The target was a DUF1799 domain-containing protein from Variovorax, possibly a single domain of it: MANGDGPPPFELWPEHQEAFEVFHACRTQWRVVAGAAGAWFQGLDFGAVDVAMRRLGIPRARQREVFLQLQVMEDEGIAVLNV

The starting antibody Fv, with heavy (HC) and light (LC) chains each numbered sequentially, was: VH: EVQLVESGGGLVQPGGSLRLSCAASGFSIDYYGMHWVRQAPGKGLEWVAYILSLLLYTYYADSVKGRFTISADTSKNTAYLQMNSLRAEDTAVYYCARDSGFSGSSRYLIAYWGQGTLVTVSS VL: DIQMTQSPSSLSASVGDRVTITCRASQSISNYLAWYQQKPGKAPKLLIYSASTLQSGVPSRFSGSRSGTDFTLTISSLQPEDFATYYCQQYRSILRTFGQGTKVEIK

The two are predicted to dock like this:
Amino acid sequence: MANGDGPPPFELWPEHQEAFEVFHACRTQWRVVAGAAGAWFQGLDFGAVDVAMRRLGIPRARQREVFLQLQVMEDEGIAVLNV
Amino acid sequence: EVQLVESGGGLVQPGGSLRLSCAASGFSIDYYGMHWVRQAPGKGLEWVAYILSLLLYTYYADSVKGRFTISADTSKNTAYLQMNSLRAEDTAVYYCARDSGFSGSSRYLIAYWGQGTLVTVSS
Amino acid sequence: DIQMTQSPSSLSASVGDRVTITCRASQSISNYLAWYQQKPGKAPKLLIYSASTLQSGVPSRFSGSRSGTDFTLTISSLQPEDFATYYCQQYRSILRTFGQGTKVEIK
Repeated sequence: MANGDGPPPFELWPEHQEAFEVFHACRTQWRVVAGAAGAWFQGLDFGAVDVAMRRLGIPRARQREVFLQLQVMEDEGIAVLNV
Repeated sequence: EVQLVESGGGLVQPGGSLRLSCAASGFSIDYYGMHWVRQAPGKGLEWVAYILSLLLYTYYADSVKGRFTISADTSKNTAYLQMNSLRAEDTAVYYCARDSGFSGSSRYLIAYWGQGTLVTVSS
Repeated sequence: DIQMTQSPSSLSASVGDRVTITCRASQSISNYLAWYQQKPGKAPKLLIYSASTLQSGVPSRFSGSRSGTDFTLTISSLQPEDFATYYCQQYRSILRTFGQGTKVEIK
């Protein structure tokens, strides 16, 4: 549960479902820097995020809120993906 | 209602292979971490493997790294554990489990367990 | 890796006794600790998470506490259905580590 004030830690909140769907659709769309020490994940490609929101039918009125929720999820992803 | 049903356990010789399945219902495995945890007869719980499809991420305990592969098939809502080069010490009940979601405060907390499937590795 | 040291490995107690089980983490895990109950032939059941928060449906005789890297599960008045093995589990790091377990036997 991203960015919630109090947990029910076991279930998705309905109001975050759109953001999770966009985030899932973008799971191959991370910016990555490769080097001798391995891969470093920088964040999501925002162009891909824009495409995913359009193709998933996220209403314009919701897109700002969904994007802000995605940035929280992006931070969580960085924490898992980078050692 | 969250349900996890493991299958594919059985008797296998050392060096053999086996694939376990974990059929999930009541949630999408795309959005939750899926785990395998095993328990040798008379012994404690040992975490084995993790998959988070949301990030295309897998992680393994050192004892199984290179021999076991966790995977997921989202169209069947099923997670798998491919076990190769099996050893006698891999004999255990294998539990499939789901964690509590992606948030940092809960993302590795195991909340739901299947009933387990027995794997016996003996000559 | 974070090691969880659980004690005792077993204990015998009578119905009505106060029972205390301890886990110590080898490094700070904040409050990211869970307690599980496992009865013979069954999968583990989540009792407590975040060190001290009771899972829904768990009797109030169960409680958890934290002091630094030391964590305690307490059963205030042991009941016959509490005969089980108890495990702690840290979930701070990617490698989920369980304690060795504590078997609680009824005298």

Every structure and binding outcome described here was predicted by computation, not measured.

The mutant HC Tyr57→Lys + Tyr108→Leu was predicted to weaken binding, leaving the starting design as the reference. In CDR-H2, Tyr57 had packed against target Val80, whereas lysine lay against Leu81; position 108 only grazed Val80 with either side chain. HC Tyr59 and LC Ile94 gained contact with Val80, but HC Arg107 lost it, and both Arg107 and HC Gly104 lost their bonds to target Glu76. These losses probably outweighed the gains.

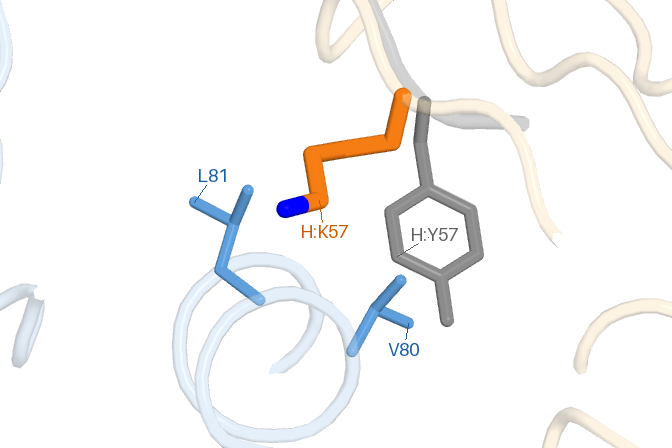
HC Tyr57→Lys beside target Val80 and Leu81, with the old side chain gray, the new one orange and target residues blue. These views use one predicted model apiece and draw its polar contacts as dashes; some don't hold up in repeat predictions, and the text doesn't count them.

For HC Ser100→Gly, the modelled interaction got stronger, and this mutant became the reference. The CDR-H3 serine had rested on target loop residues Pro9 and Phe10, while glycine merely brushed Phe10. HC Asp30 also lost its hydrogen bond to target His24. The contacts did not explain the gain, although glycine may have relieved crowding.

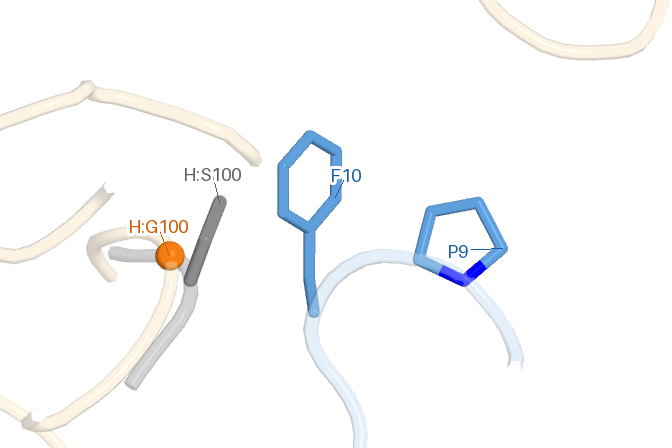
HC Ser100→Gly with target Pro9 and Phe10.

HC Leu54→Trp + Arg107→Ile was predicted to be very harmful and was dropped. No reliable bound structure emerged. Leu54 in CDR-H2 had fitted against Phe20, Phe23 and His24 on a target helix, where tryptophan may have been too bulky. Arg107 in CDR-H3 had formed a salt bridge with target Glu76, which isoleucine cannot do. Either mutation could have been responsible.

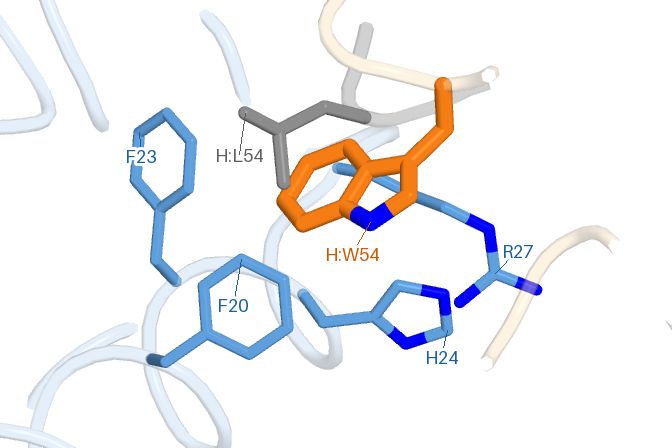
HC Leu54→Trp with target Phe20, Phe23, His24 and Arg27.

The predicted effect of HC Phe102→Asn was strongly negative, and phenylalanine was kept. Its ring had extended from CDR-H3 to target Phe20, Phe23, Met73, Glu76 and Gly77, a largely hydrophobic helical surface. The mutant could not be placed with confidence, presumably because a small polar amide covers that surface poorly.

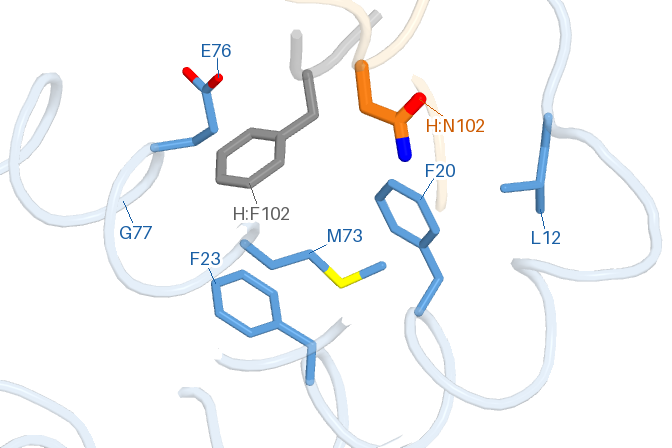
HC Phe102→Asn, overlaid on the reference pose, with target Phe20, Phe23 and Met73.

HC Ser53→Asp + Ser106→Ile was predicted to strengthen binding and was carried forward as the reference. Ser53 in CDR-H2 had scarcely reached target Arg27; aspartate formed a salt bridge with it and a hydrogen bond to His24. In CDR-H3, Ile106 turned a marginal contact with target Phe10 into hydrophobic packing, and HC Tyr112 joined in. HC Tyr32 lost a hydrogen bond to target Glu11, and HC Phe102 its contact with Gly77. Both mutations suited their partners chemically, but their contributions were not separated.

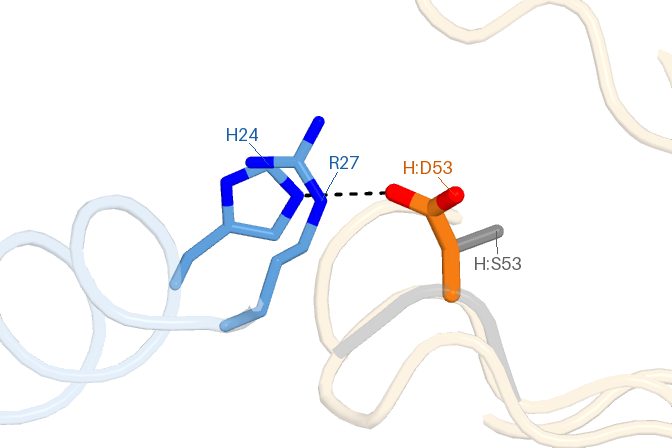
HC Ser53→Asp with target His24 and Arg27.

With HC Asp30→Glu + Tyr32→Leu, the modelled interaction became much weaker, and the reference stood. In CDR-H1, Asp30 had lain against target His24, and Tyr32 had hydrogen-bonded to the backbone of target Phe10 and Leu12. Leucine lacks a hydroxyl for such bonds, which could explain why no dependable complex was found, though the longer glutamate may also have contributed.

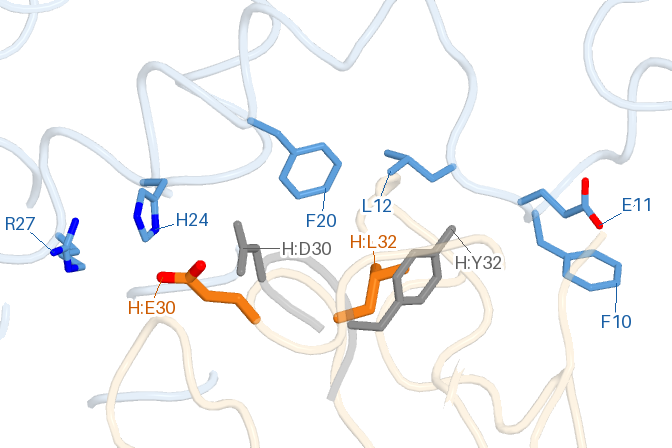
HC Asp30→Glu + Tyr32→Leu with target Phe10, Leu12 and His24.

HC Tyr31→Ile was predicted to weaken binding sharply and was not retained. This CDR-H1 tyrosine had covered target Phe20, Glu21 and His24 along one helix. Isoleucine left the binding mode uncertain, suggesting that hydrophobicity could not substitute for the reach and flat face of the ring.

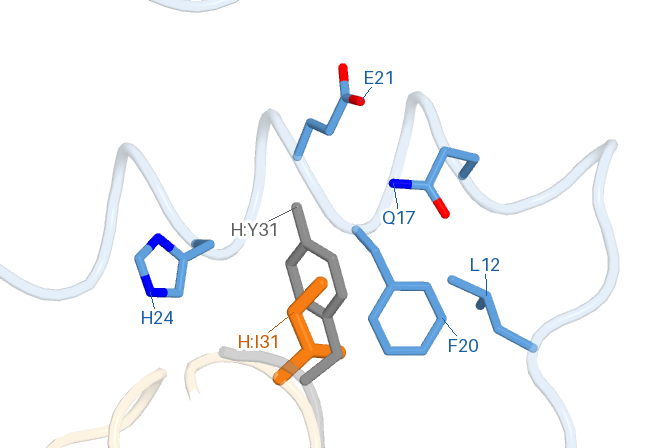
HC Tyr31→Ile, overlaid on the reference pose, with target Phe20, Glu21 and His24.

HC Tyr31→Glu + Arg107→Phe had a large negative predicted effect and was set aside. Its position on the target was unresolved. Glutamate removed the ring and would have brought a negative charge near target Glu21. Phenylalanine might have preserved the packing of Arg107 on target Val80, but could not pair with Glu76.

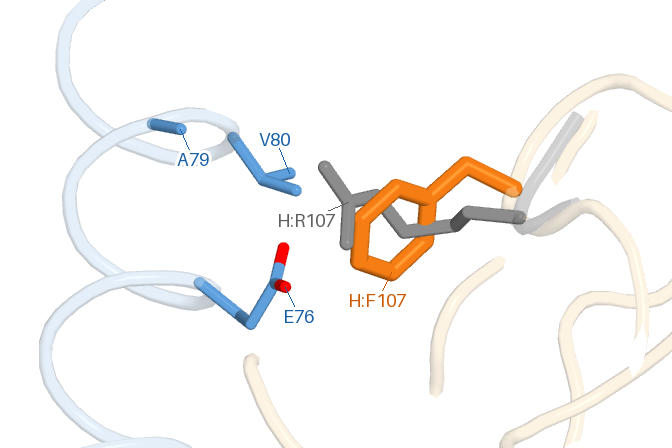
HC Arg107→Phe, overlaid on the reference pose, with target Glu76, Ala79 and Val80.

The modelled interaction was far weaker for HC Gly100→Ile, so glycine stayed. Isoleucine packed on target Phe10, which glycine had hardly touched, but HC Ile106 lost its own contact with that ring. HC Tyr32 traded its bond to the Phe10 backbone for one to Glu11, and HC Phe102 regained target Gly77. Given that glycine had also outperformed serine, a side chain here probably interfered with the seating of the target loop.

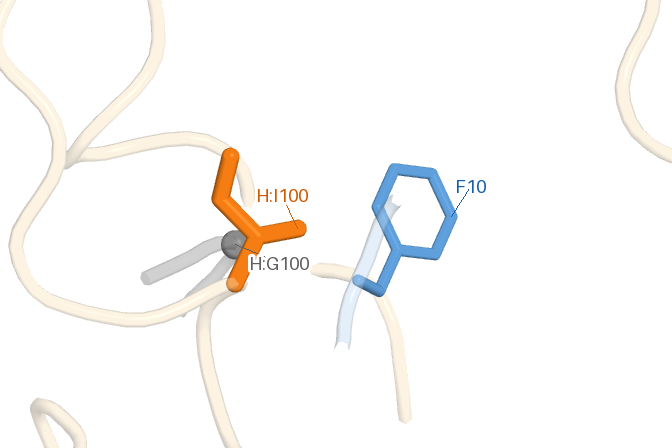
HC Gly100→Ile with target Phe10.

HC Gly104→Trp was predicted to be severely harmful and was discarded. The backbone of this CDR-H3 glycine had hydrogen-bonded to target Glu76. The mutant gave no trustworthy complex, possibly because the indole blocked that close approach or the loop needed a conformation accessible mainly to glycine.

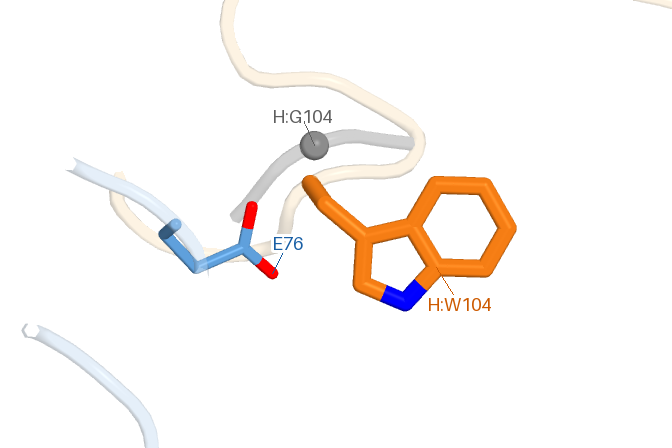
HC Gly104→Trp, overlaid on the reference pose, with target Glu76.

LC Tyr49→Phe was predicted to be harmless but offered no clear gain, and the reference was unchanged. The framework tyrosine had packed on target Phe10; phenylalanine did the same and also contacted Pro9. The hydroxyl therefore appeared dispensable.

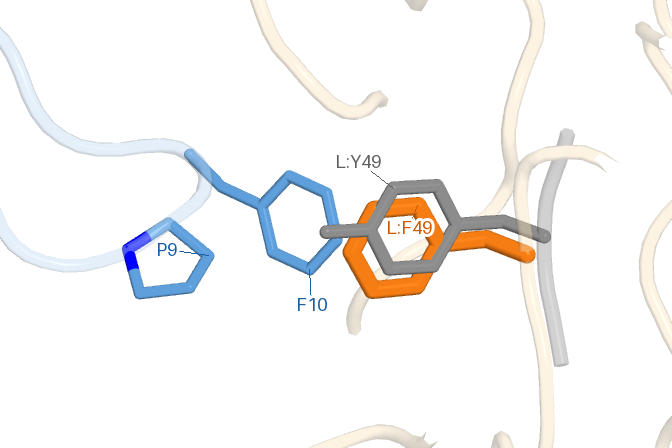
LC Tyr49→Phe with target Pro9 and Phe10.

HC Tyr31→Ser + LC Tyr49→Leu greatly weakened predicted binding and was not adopted. No convincing bound arrangement remained once the rings facing target Phe20, Glu21 and His24 (HC) and Phe10 (LC) were gone. Because replacing HC Tyr31 alone had already been damaging, this result said little about leucine at LC position 49.

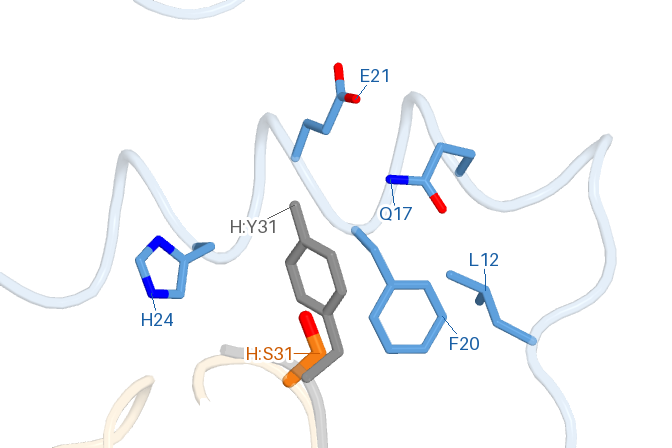
HC Tyr31→Ser, overlaid on the reference pose, with target Phe20, Glu21 and His24.

For HC Asp53→Leu + Phe102→Ser, the predicted effect was heavily negative, and neither mutation was kept. Leucine could not reproduce the polar bonds of aspartate to target His24 and Arg27, and serine was probably too small to cover Phe20, Phe23 and Met73. Without a credible model of the complex, the two losses could not be weighed against each other.

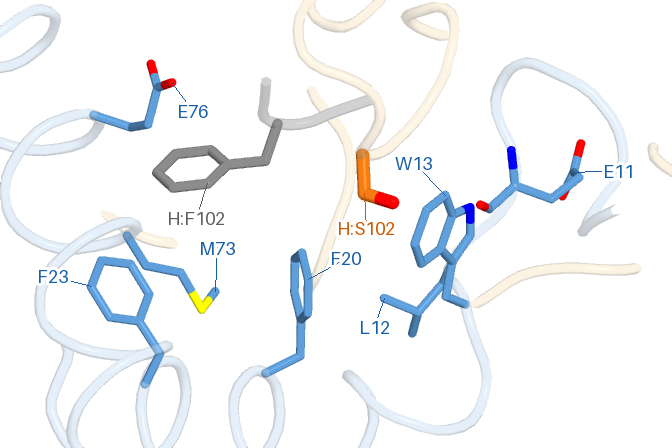
HC Phe102→Ser, overlaid on the reference pose, with target Phe20, Phe23 and Met73.

HC Phe102→Asp + Ser103→Ile made the modelled interaction much weaker and was rejected. It could not be positioned reliably. Aspartate would have set a charge against the hydrophobic patch and near acidic target Glu76, a likely penalty. Ser103 had only skimmed Glu76, and the effect of isoleucine there remained unknown.

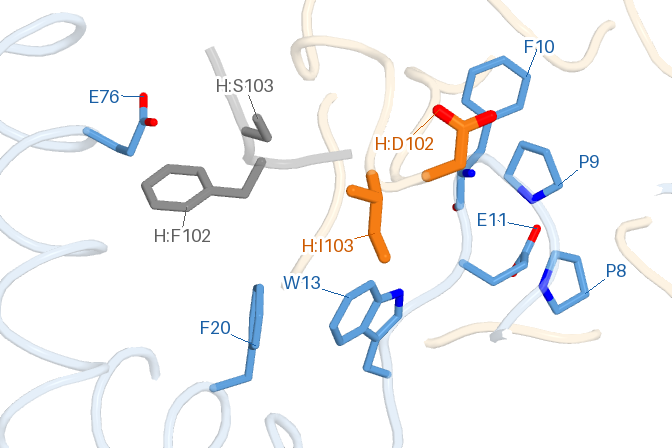
HC Phe102→Asp + Ser103→Ile, overlaid on the reference pose, with target Phe10, Phe20 and Glu76.

HC Phe102→Asn, now made in the reference containing Asp53 and Ile106, was again predicted to weaken binding drastically and was dropped. The complex was once more ill-defined. The contacts added elsewhere apparently could not compensate for losing the ring against target Phe20, Phe23, Met73 and Glu76.

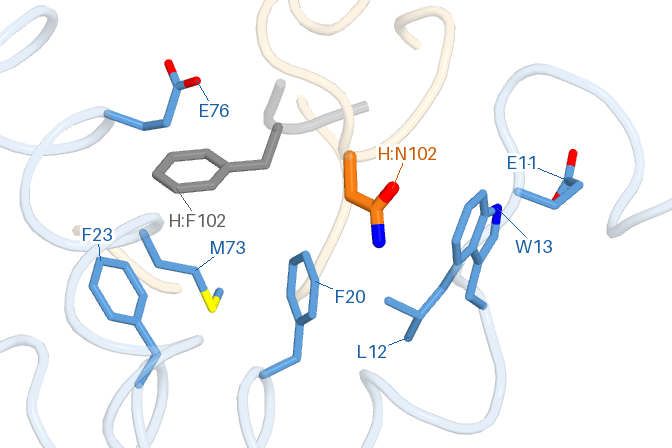
HC Phe102→Asn, overlaid on the reference pose, with target Phe20, Phe23, Met73 and Glu76.

HC Asp53→Gly + Leu55→Phe was predicted to be highly harmful, and the reference was retained. The mutant had no well-defined binding mode. Glycine removed the carboxylate that engaged target His24 and Arg27. Leu55 in CDR-H2 had nestled among target Phe23, Trp30, Gly77, Val80 and Leu81, where a larger, rigid ring may not have fitted. Neither mutation was tested alone.

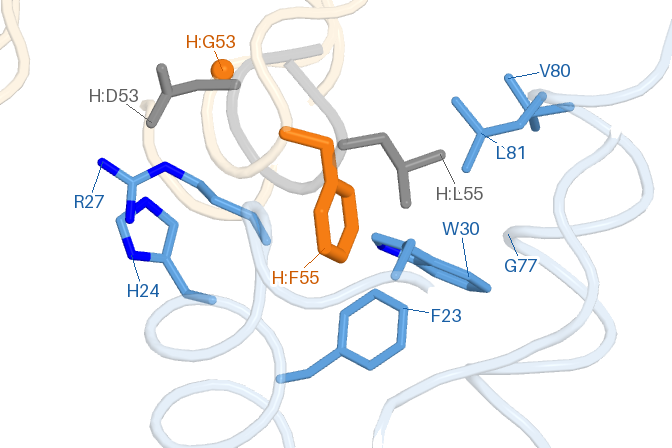
HC Asp53→Gly + Leu55→Phe, overlaid on the reference pose, with target Phe23, His24, Arg27, Trp30 and Leu81.

The best design combined HC Ser53→Asp, Ser100→Gly and Ser106→Ile. It had a confidently modelled interface and was predicted to bind far more strongly than the starting design: VH: EVQLVESGGGLVQPGGSLRLSCAASGFSIDYYGMHWVRQAPGKGLEWVAYILDLLLYTYYADSVKGRFTISADTSKNTAYLQMNSLRAEDTAVYYCARDGGFSGSIRYLIAYWGQGTLVTVSS VL: DIQMTQSPSSLSASVGDRVTITCRASQSISNYLAWYQQKPGKAPKLLIYSASTLQSGVPSRFSGSRSGTDFTLTISSLQPEDFATYYCQQYRSILRTFGQGTKVEIK

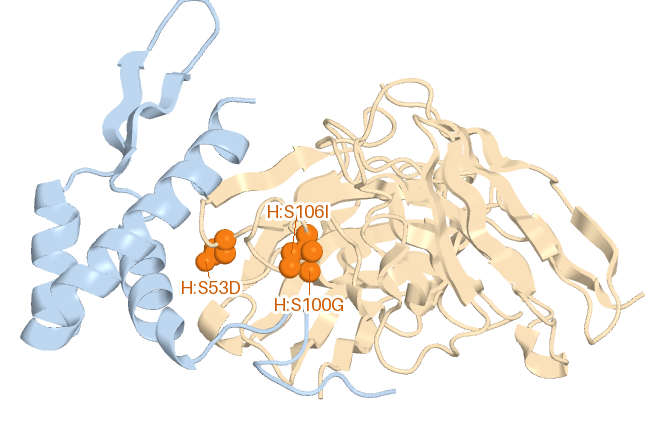
The final complex, with the target pale blue, the binder pale orange and side chains that differ from the start as orange spheres.

Overall, the predictions favored a binder that covered the target's hydrophobic helical surface with aromatic rings at HC 31 and 102. Leucines at HC 54 and 55 completed this cover, although they were replaced only in double mutants. Target Phe10 formed another center, surrounded by HC Ile106, Leu109, Ala111 and Tyr112 and by LC Leu46 and Tyr49, where phenylalanine served about equally well.

Around these patches, the favored design matched charges, with HC Asp53 facing target Arg27, HC Arg107 facing Glu76 and HC Arg98 facing Glu11, while HC Tyr32 bonded to the target loop backbone. Glycine was preferred at HC 100 and 104. The predictions argued against bulk at those glycines, small polar or acidic residues at HC 102, loss of the ring at HC 31 and, less directly, removal of the salt bridges at HC 53 and 107.